The residue that stands out on this site is a phenylalanine: a greasy aromatic ring in a loop, next to a helix end with a glutamate on it and not far from a patch of lysine and arginine. A binder here has to cover that ring while also satisfying a lot of polar, charged surface. The target is an HNH endonuclease from Bacteria (possibly one domain of it), and the binder is a nanobody. Everything below, structures and outcomes alike, comes from a structure prediction model; nothing was measured.

Target, HNH endonuclease: MRGFTAQTIPQRTDIDIPIRYNDERNKKYLYGEQGGFCNGCEEHFKPRYFEVDHIIPKSKGGTDHISNLQLLCGPCNKLKGTKTQEELLVLLTDKGWLKRKKAA

Starting nanobody: QVQLVESGGGLVQAGGSLRLSCTASGYISSINRMAWYRQAPGKERELVAAILSSGTLYYADSVKGRFTISRDNTKNTVSLQMDSLKPEDTAVYYCNANIFDESAGRRINFWGQGTQVTVSS

Modelled complex:
Amino acid sequence: MRGFTAQTIPQRTDIDIPIRYNDERNKKYLYGEQGGFCNGCEEHFKPRYFEVDHIIPKSKGGTDHISNLQLLCGPCNKLKGTKTQEELLVLLTDKGWLKRKKAA
Amino acid sequence: QVQLVESGGGLVQAGGSLRLSCTASGYISSINRMAWYRQAPGKERELVAAILSSGTLYYADSVKGRFTISRDNTKNTVSLQMDSLKPEDTAVYYCNANIFDESAGRRINFWGQGTQVTVSS
């Protein structure tokens, strides 16, 4: 159960109207959910620096449903391409764009 | 299934102090970040402070030098010490945890219900 009450993004309450995966409504929702942090490098950005990414790439069977979408900053999105999220995180760590934590 | 429980909000005079606390419980594979956000009436929610698992700290410019975020990894607790409070700090404060879900291979954000902080003139 999520206790998020601070921001309401208009949701499609009616699925008969198609919405593109990168529609601004999706972007606003995802920005609120991610708290403004990139899901790749973990840096904080204003909304204009984000791009919508398919977590599971379309080429690997991913869908346009909001549950398969995330925000990445431009550089992280370009680096991810058709890689999985796990591959992206490894690559970002290797490049020094992401510091890996010690296990808690 | 992560639950965040916030505490420590309330009413305080300008110049005073409050300490917010948030404890994460439930099934937790790996916490990447814990953070505090706030939202004032009529305004968008904003990041106040964050502490990443690397130890990296992030503060909004408006609170630097007055607020201190800290984390107790043994209890999965994040705290926000708020000193020299101003009326502009009045808002609902939300705890946030970013967790990597190994089974889904993705990051997931959890949010608390919020706690009201009111700073009177």

The phenylalanine is F37 of the target. In the starting model, R33 (CDR1) and L47 (framework) of the binder pack on it. Binder residues Y37, R45, N109 and W111 work along the target's G32 to G35 stretch, CDR3 reaches N39, E42, I55, S67 and the helix residue L89, and CDR2 serines lie against K99 and K101. Each design below is compared with the incumbent, the best design so far.

The first design carries S30A in CDR1, where S30 has no steady target contact. The mutation is predicted to be neutral, so the incumbent stays. A30 touches nothing steadily either, though the pose shifts and the binder's N32 gains an H-bond to E42. Trimming a hydroxyl that has no partner plausibly costs little.

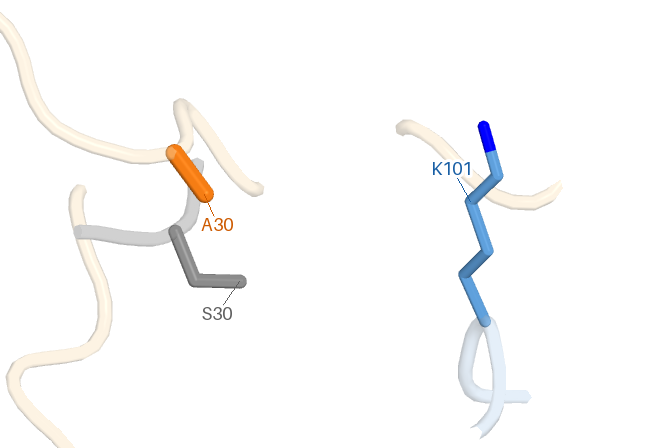
Close-up of S30A, with the old side chain in gray, the new one in orange and target residue K101 in blue. Here and below, any dashes link polar atoms that lie close in one sampled model; the text counts only contacts that most of the models share.

Next come L52Y in CDR2 and R107F in CDR3. L52 only grazes E42, while R107 H-bonds to the backbone of N39, packs on N39 and E42, and forms a salt bridge with E42. The pair is inferior by the score, and the incumbent stays. Y52 does H-bond to the backbone of E42 and packs on E42 and K99, but F107 packs only on R100. A likely reason is that phenylalanine can't replace arginine's charge, though the pair doesn't separate the two effects.

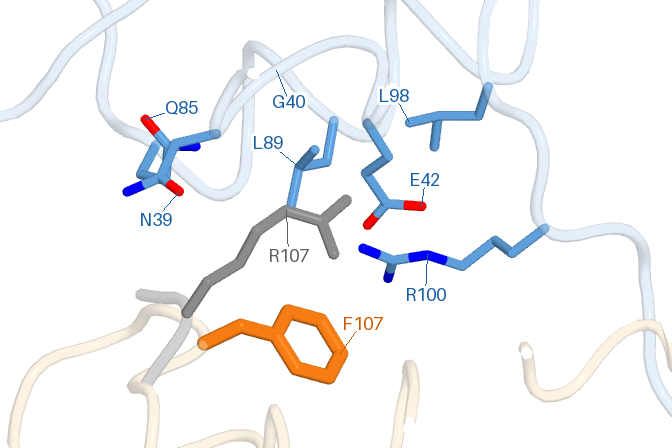
Close-up of R107F, with target residues N39, G40, E42, Q85, L89, L98 and R100.

L52Y then appears alone, replacing the same leucine that brushes E42. This single mutation is predicted to destabilize the complex by a wide margin, and the incumbent is unchanged. The model gives no trustworthy placement for Y52, so there are no contacts to explain the result; the extra bulk of tyrosine may be hard to fit.

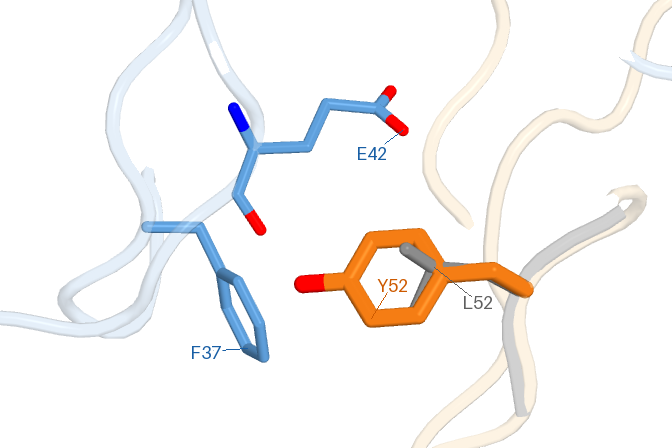
Close-up of L52Y laid onto the earlier design's pose, with target residues F37 and E42.

The following design combines S30K and R33S in CDR1 with R106K in CDR3. S30 is idle, R33 packs on F37, and R106 packs on I55 and H-bonds to the backbone of S67. Together they are predicted to be strongly deleterious, so none is kept. None of the new side chains is placed reliably. Serine is much smaller than arginine and would cover less of F37, which may contribute, but three mutations at once leave the blame unassigned.

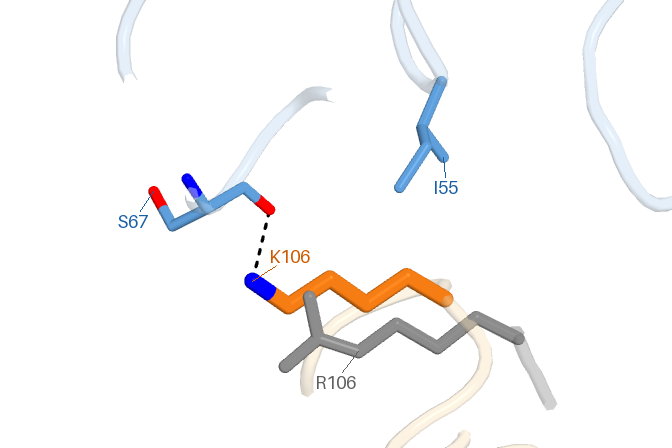
Close-up of R106K, with target residues I55 and S67.

R33S returns, now with F100Y in CDR3. R33 packs on F37 and F100 packs on L89. By the score this design is inferior, and the incumbent holds. Neither new residue has a dependable position. F100Y adds a polar hydroxyl to a ring that faces a leucine, while R33S removes bulk near F37; either could matter.

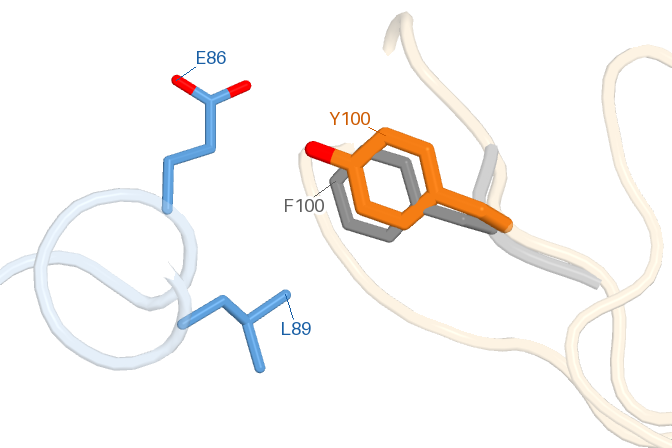
Close-up of F100Y laid onto the earlier design's pose, with target residues E86 and L89.

S30W and R107K are next: S30 without a steady contact, R107 holding N39 and E42. The design is predicted to destabilize the complex, and the incumbent stays. The binder takes up a different pose, with W30 against K102 and K107 forming a salt bridge with E33, packing on I55 and H-bonding to the backbone of L69. Lysine keeps the positive charge but not the old partners, which suggests that charge alone doesn't preserve R107's role.

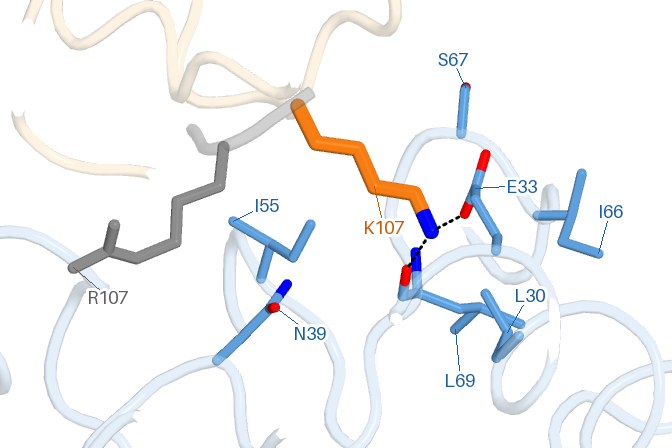
Close-up of R107K, with target residues L30, E33, N39, I55, I66, S67 and L69.

Another pair is R33S with R107Y, touching the arginine on F37 and the one that bridges to E42. It is far inferior by the score and isn't carried forward. No confident contacts are available for S33 or Y107. Both mutations remove a positive charge close to E42, a plausible cost, but the pair can't say which one weighs more.

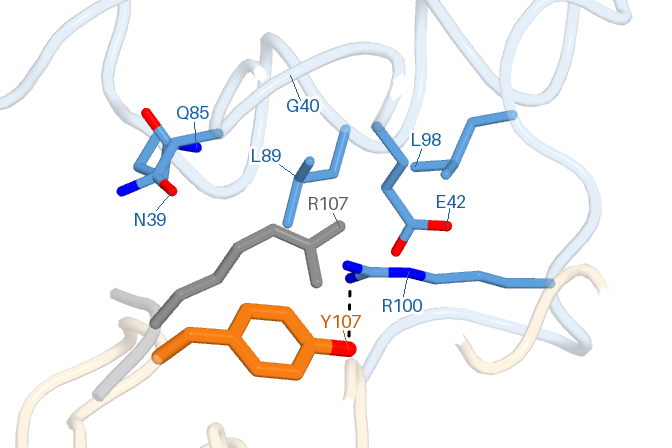
Close-up of R107Y, with target residues N39, G40, E42, Q85, L89 and L98, plus R100.

L52R and R107L put an arginine in CDR2, where L52 grazes E42, and a leucine in CDR3 in place of the arginine that holds N39 and E42. The swap is predicted to be deleterious, so the incumbent remains. Neither new side chain is modelled with confidence. Leucine can't make R107's H-bond or salt bridge, and it seems R52 doesn't make up for that.

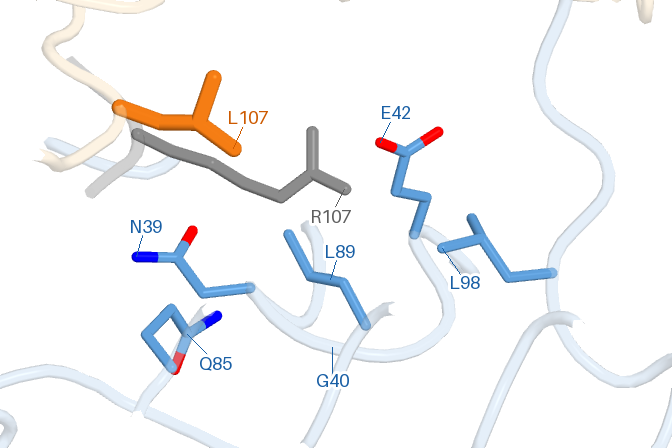
Close-up of R107L, with target residues N39, G40, E42, Q85, L89 and L98.

Y58A, a single mutation in CDR2, removes a tyrosine that lightly touches H44. It is predicted to be neutral, and the incumbent is kept. The binder settles in a different pose, where A58 packs on F4 and F37. Giving up a ring with so little contact may simply be cheap, though the changed pose clouds the comparison.

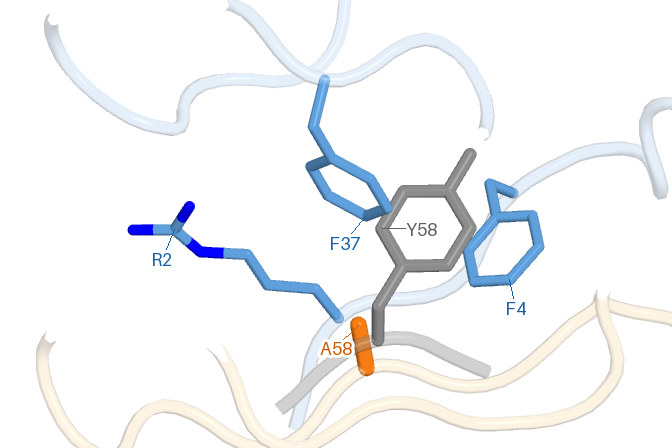
Close-up of Y58A, with the old binder laid onto the new pose and target residues R2, F4 and F37.

Three mutations come together in R33N, E102H and N109R. R33 packs on F37, E102 skims E86, and N109 packs on E33 and H-bonds to its backbone. The trio is predicted to destabilize the complex severely, and the incumbent stays. None of the three gets a reliable position. Losing N109's compact amide may hurt, but so may losing R33's reach.

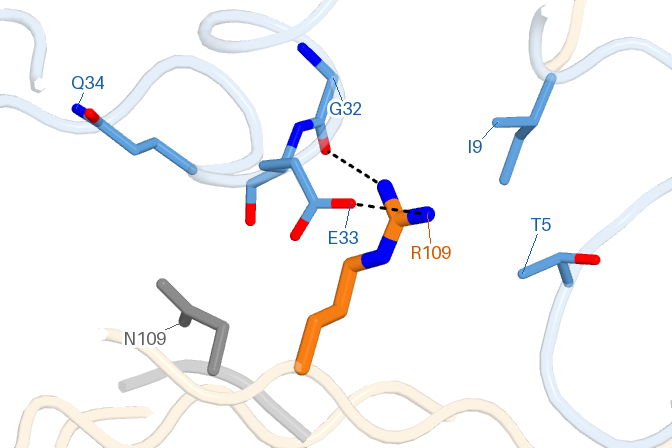
Close-up of N109R, with target residues T5, I9, G32, E33 and Q34.

L52Y is tried again, this time with N109D, so the leucine near E42 and the asparagine on E33 both change. This design is far inferior by the score, and nothing is carried forward. Again the model offers no firm contacts. Aspartate would put a negative charge beside the negative E33, a likely penalty, but L52Y alone already fares as badly in rank, so N109D's share is unknown.

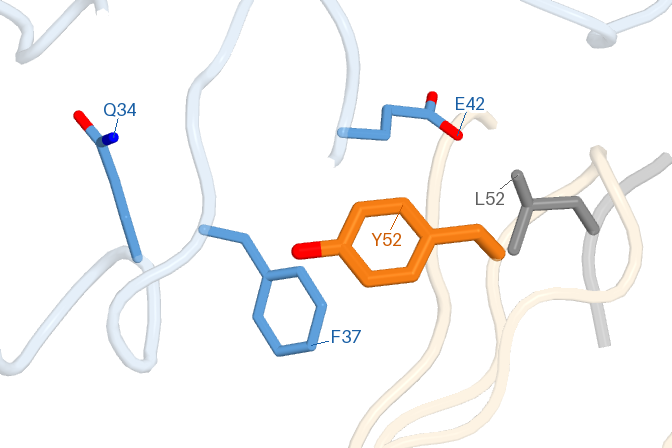
Close-up of L52Y, with target residues Q34, F37 and E42.

R33Y and G105D follow. R33 packs on F37, and G105, in CDR3, lightly touches Q85 and E86. The pair is predicted to be deleterious, leaving the incumbent in place. Both residues lack a trustworthy pose. Tyrosine could in principle stack on F37, so the aromatic idea isn't refuted; an aspartate near E86 may be repelled, which would confuse the test.

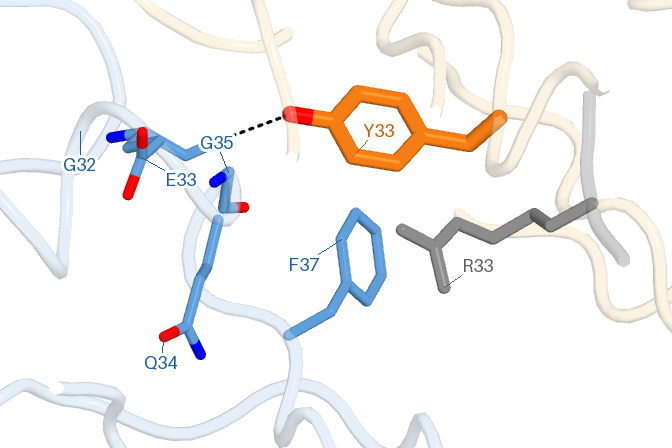
Close-up of R33Y, with target residues G32, E33, Q34, G35 and F37.

A50L enlarges a small CDR2 residue that just reaches F37. On its own, this mutation is inferior by the score, and the incumbent keeps alanine. L50 does pack on F37, but the binder adopts a different pose. More greasy contact isn't enough here; the added bulk probably forces the shift.

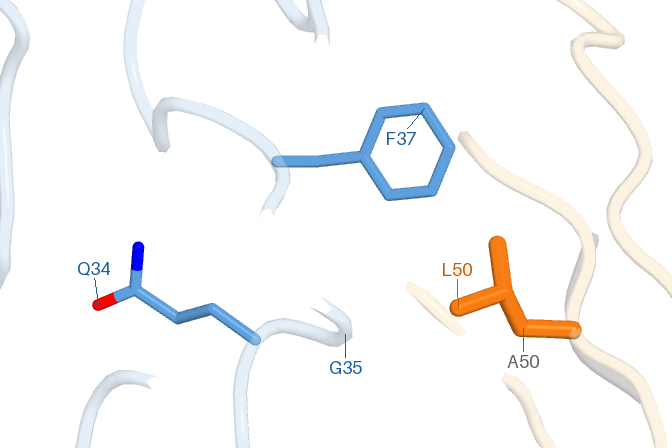
Close-up of A50L, with the old binder laid onto the new pose and target residues Q34, G35 and F37.

F100W, alone in CDR3, replaces the phenylalanine that packs on L89. It is predicted to stabilize the complex by a large margin and becomes the new incumbent. W100 packs on Q85 and E86 as well as L89. The larger aromatic surface likely covers more of this helix, and as the only mutation it earns the credit.

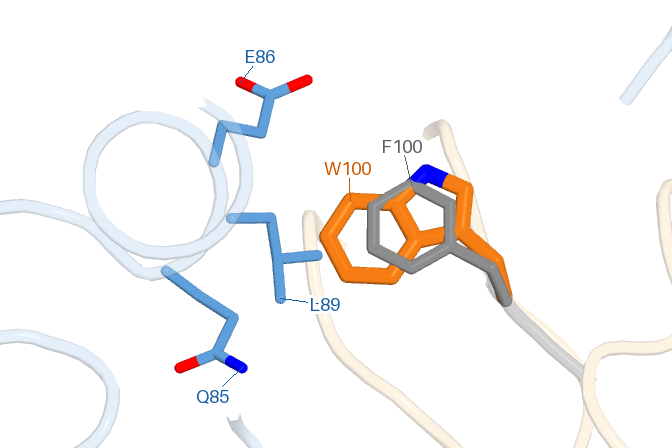
Close-up of F100W, with target residues Q85, E86 and L89.

With W100 now in place, R33T and R107Y change the arginine on F37 and the one bound to N39 and E42. The result is far inferior by the score, and the W100 incumbent stays. T33 and Y107 have no confident placement. As before, two positive charges disappear near E42, a reasonable suspect but not an isolated one.

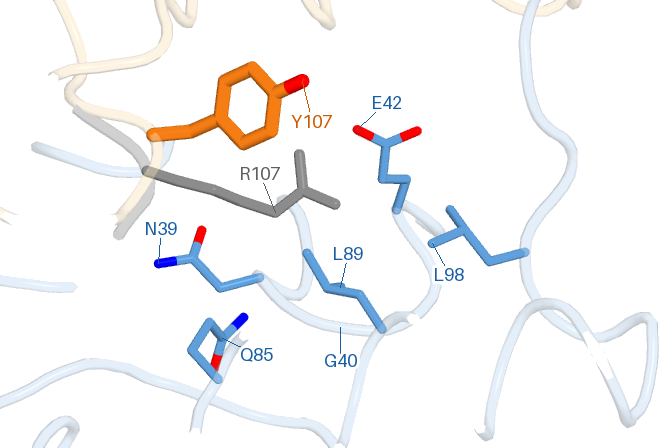
Close-up of R107Y laid onto the earlier design's pose, with target residues N39, G40, E42, Q85, L89 and L98.

Y58I and I99L come next. Y58 now packs on H44, and I99, in CDR3, has no steady target contact. The pair is predicted to be beneficial, and both mutations join the incumbent. I58 only grazes F37 and L99 touches nothing steadily, but the pose shifts: R33 takes over the salt bridge with E42 as R107 loses it, L52 packs on F37, and the backbone of S53 H-bonds to E42. That rearrangement may explain the gain better than the new side chains do.

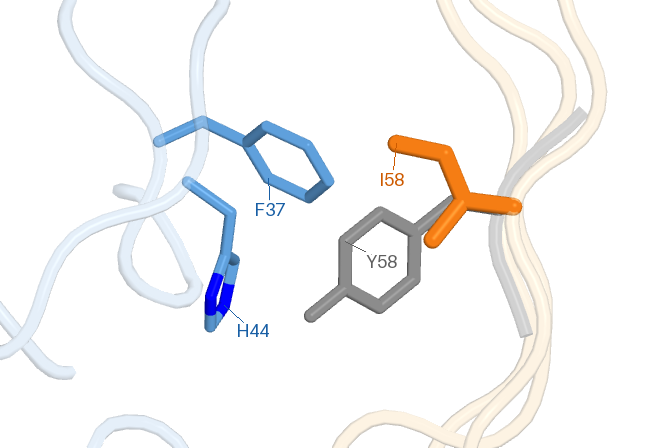
Close-up of Y58I, with target residues F37 and H44.

The next design brings A104L, R107N and I108V, all in CDR3. Only R107 has steady contacts, packing on N39 and H-bonding to its backbone. The trio is predicted to be beneficial, and all three are carried forward. N107 keeps both N39 contacts and adds an H-bond to Q85, while L104 and V108 still touch nothing steadily. R33's salt bridge with E42 and the CDR2 gains vanish. A short, uncharged amide seems to suit these polar neighbors, though the other two mutations may contribute.

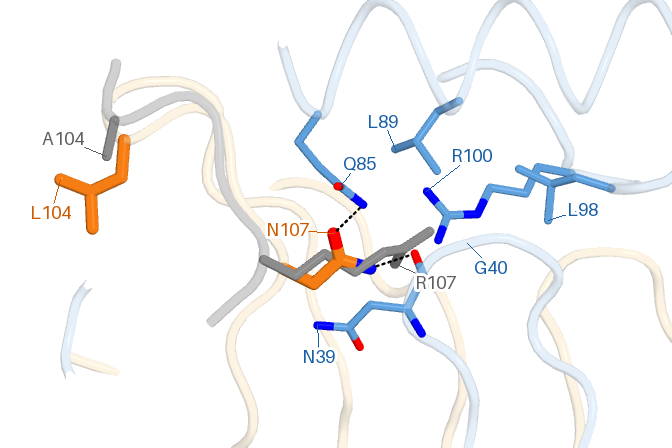
Close-up of R107N and A104L, with target residues N39, G40, Q85, L89, L98 and R100.

N32Q, S53V and I58F now alter CDR1 and CDR2. N32 packs on R100 and H-bonds to it, S53 brushes K99, R100 and K101, and I58 packs on F37. Together they are predicted to be strongly deleterious, and the incumbent is unchanged. Q32 still packs on R100 without the H-bond, V53 packs on K101, and F58 packs on F37 and H44. The binder's E44 and R45 gain salt bridges with K28 and E33, but R45 loses its H-bond to G32's backbone and S54 leaves K99. Lost polar contacts may matter, yet the contacts don't clearly explain so large a drop.

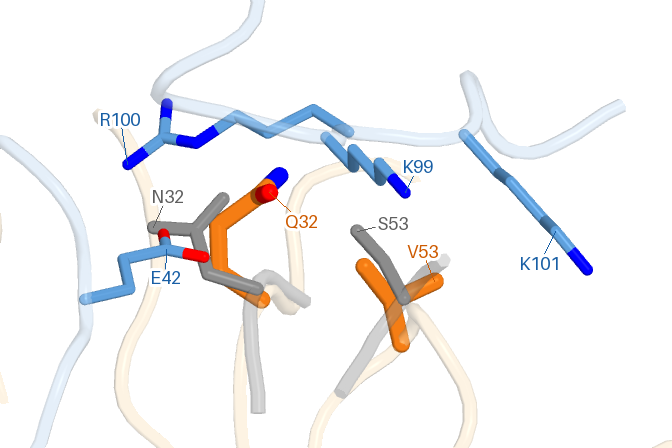
Close-up of N32Q and S53V, with target residues E42, K99, R100 and K101.

Finally, W100R replaces the tryptophan packed on Q85, E86 and L89. This single mutation is predicted to destabilize the complex greatly and is dropped. R100 of the binder forms a salt bridge with E86, but the packing is gone and N107 loses its contacts with N39 and Q85. One charge pair apparently doesn't replace the broad aromatic surface.

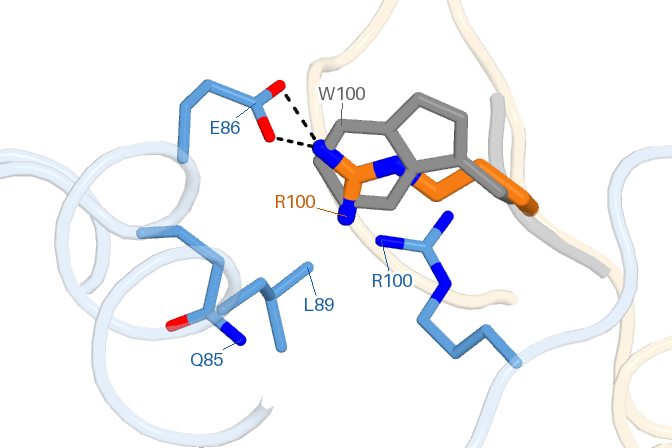
Close-up of W100R, with target residues Q85, E86, L89 and R100.

The best design overall is therefore the one with F100W, Y58I, I99L, A104L, R107N and I108V, predicted to be far superior to the start.

Final nanobody: QVQLVESGGGLVQAGGSLRLSCTASGYISSINRMAWYRQAPGKERELVAAILSSGTLIYADSVKGRFTISRDNTKNTVSLQMDSLKPEDTAVYYCNANLWDESLGRNVNFWGQGTQVTVSS

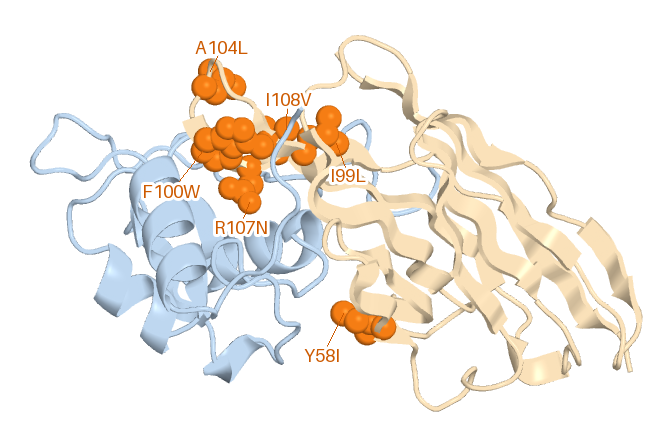
The whole final complex, with the target in pale blue, the binder in pale orange and the side chains that differ from the start as orange spheres.

So what does this target want from a binder? The predictions most clearly favor a large aromatic at position 100, lying on Q85, E86 and L89: tryptophan beats phenylalanine, and arginine fails, each as a single mutation. At 107, they favor a side chain that can H-bond around N39 and Q85. Asparagine does well, albeit alongside two other mutations, while phenylalanine, tyrosine, leucine and lysine all sit in losing combinations.

Around F37, the predictions favor keeping R33, since every design that replaces it loses ground, though never in isolation. They also favor a small residue at 50 and leucine at 52, where tyrosine alone does badly. Position 58 is more forgiving: alanine is neutral, and isoleucine appears in a winning pair. N109 is worth keeping against E33, with the caveat that its replacements were only tested in company. Near K99 and R100, the polar N32 and S54 are the modelled contacts to preserve. What to avoid is extra bulk in CDR2 just because F37 is greasy, and trading broad packing on the helix for a single salt bridge.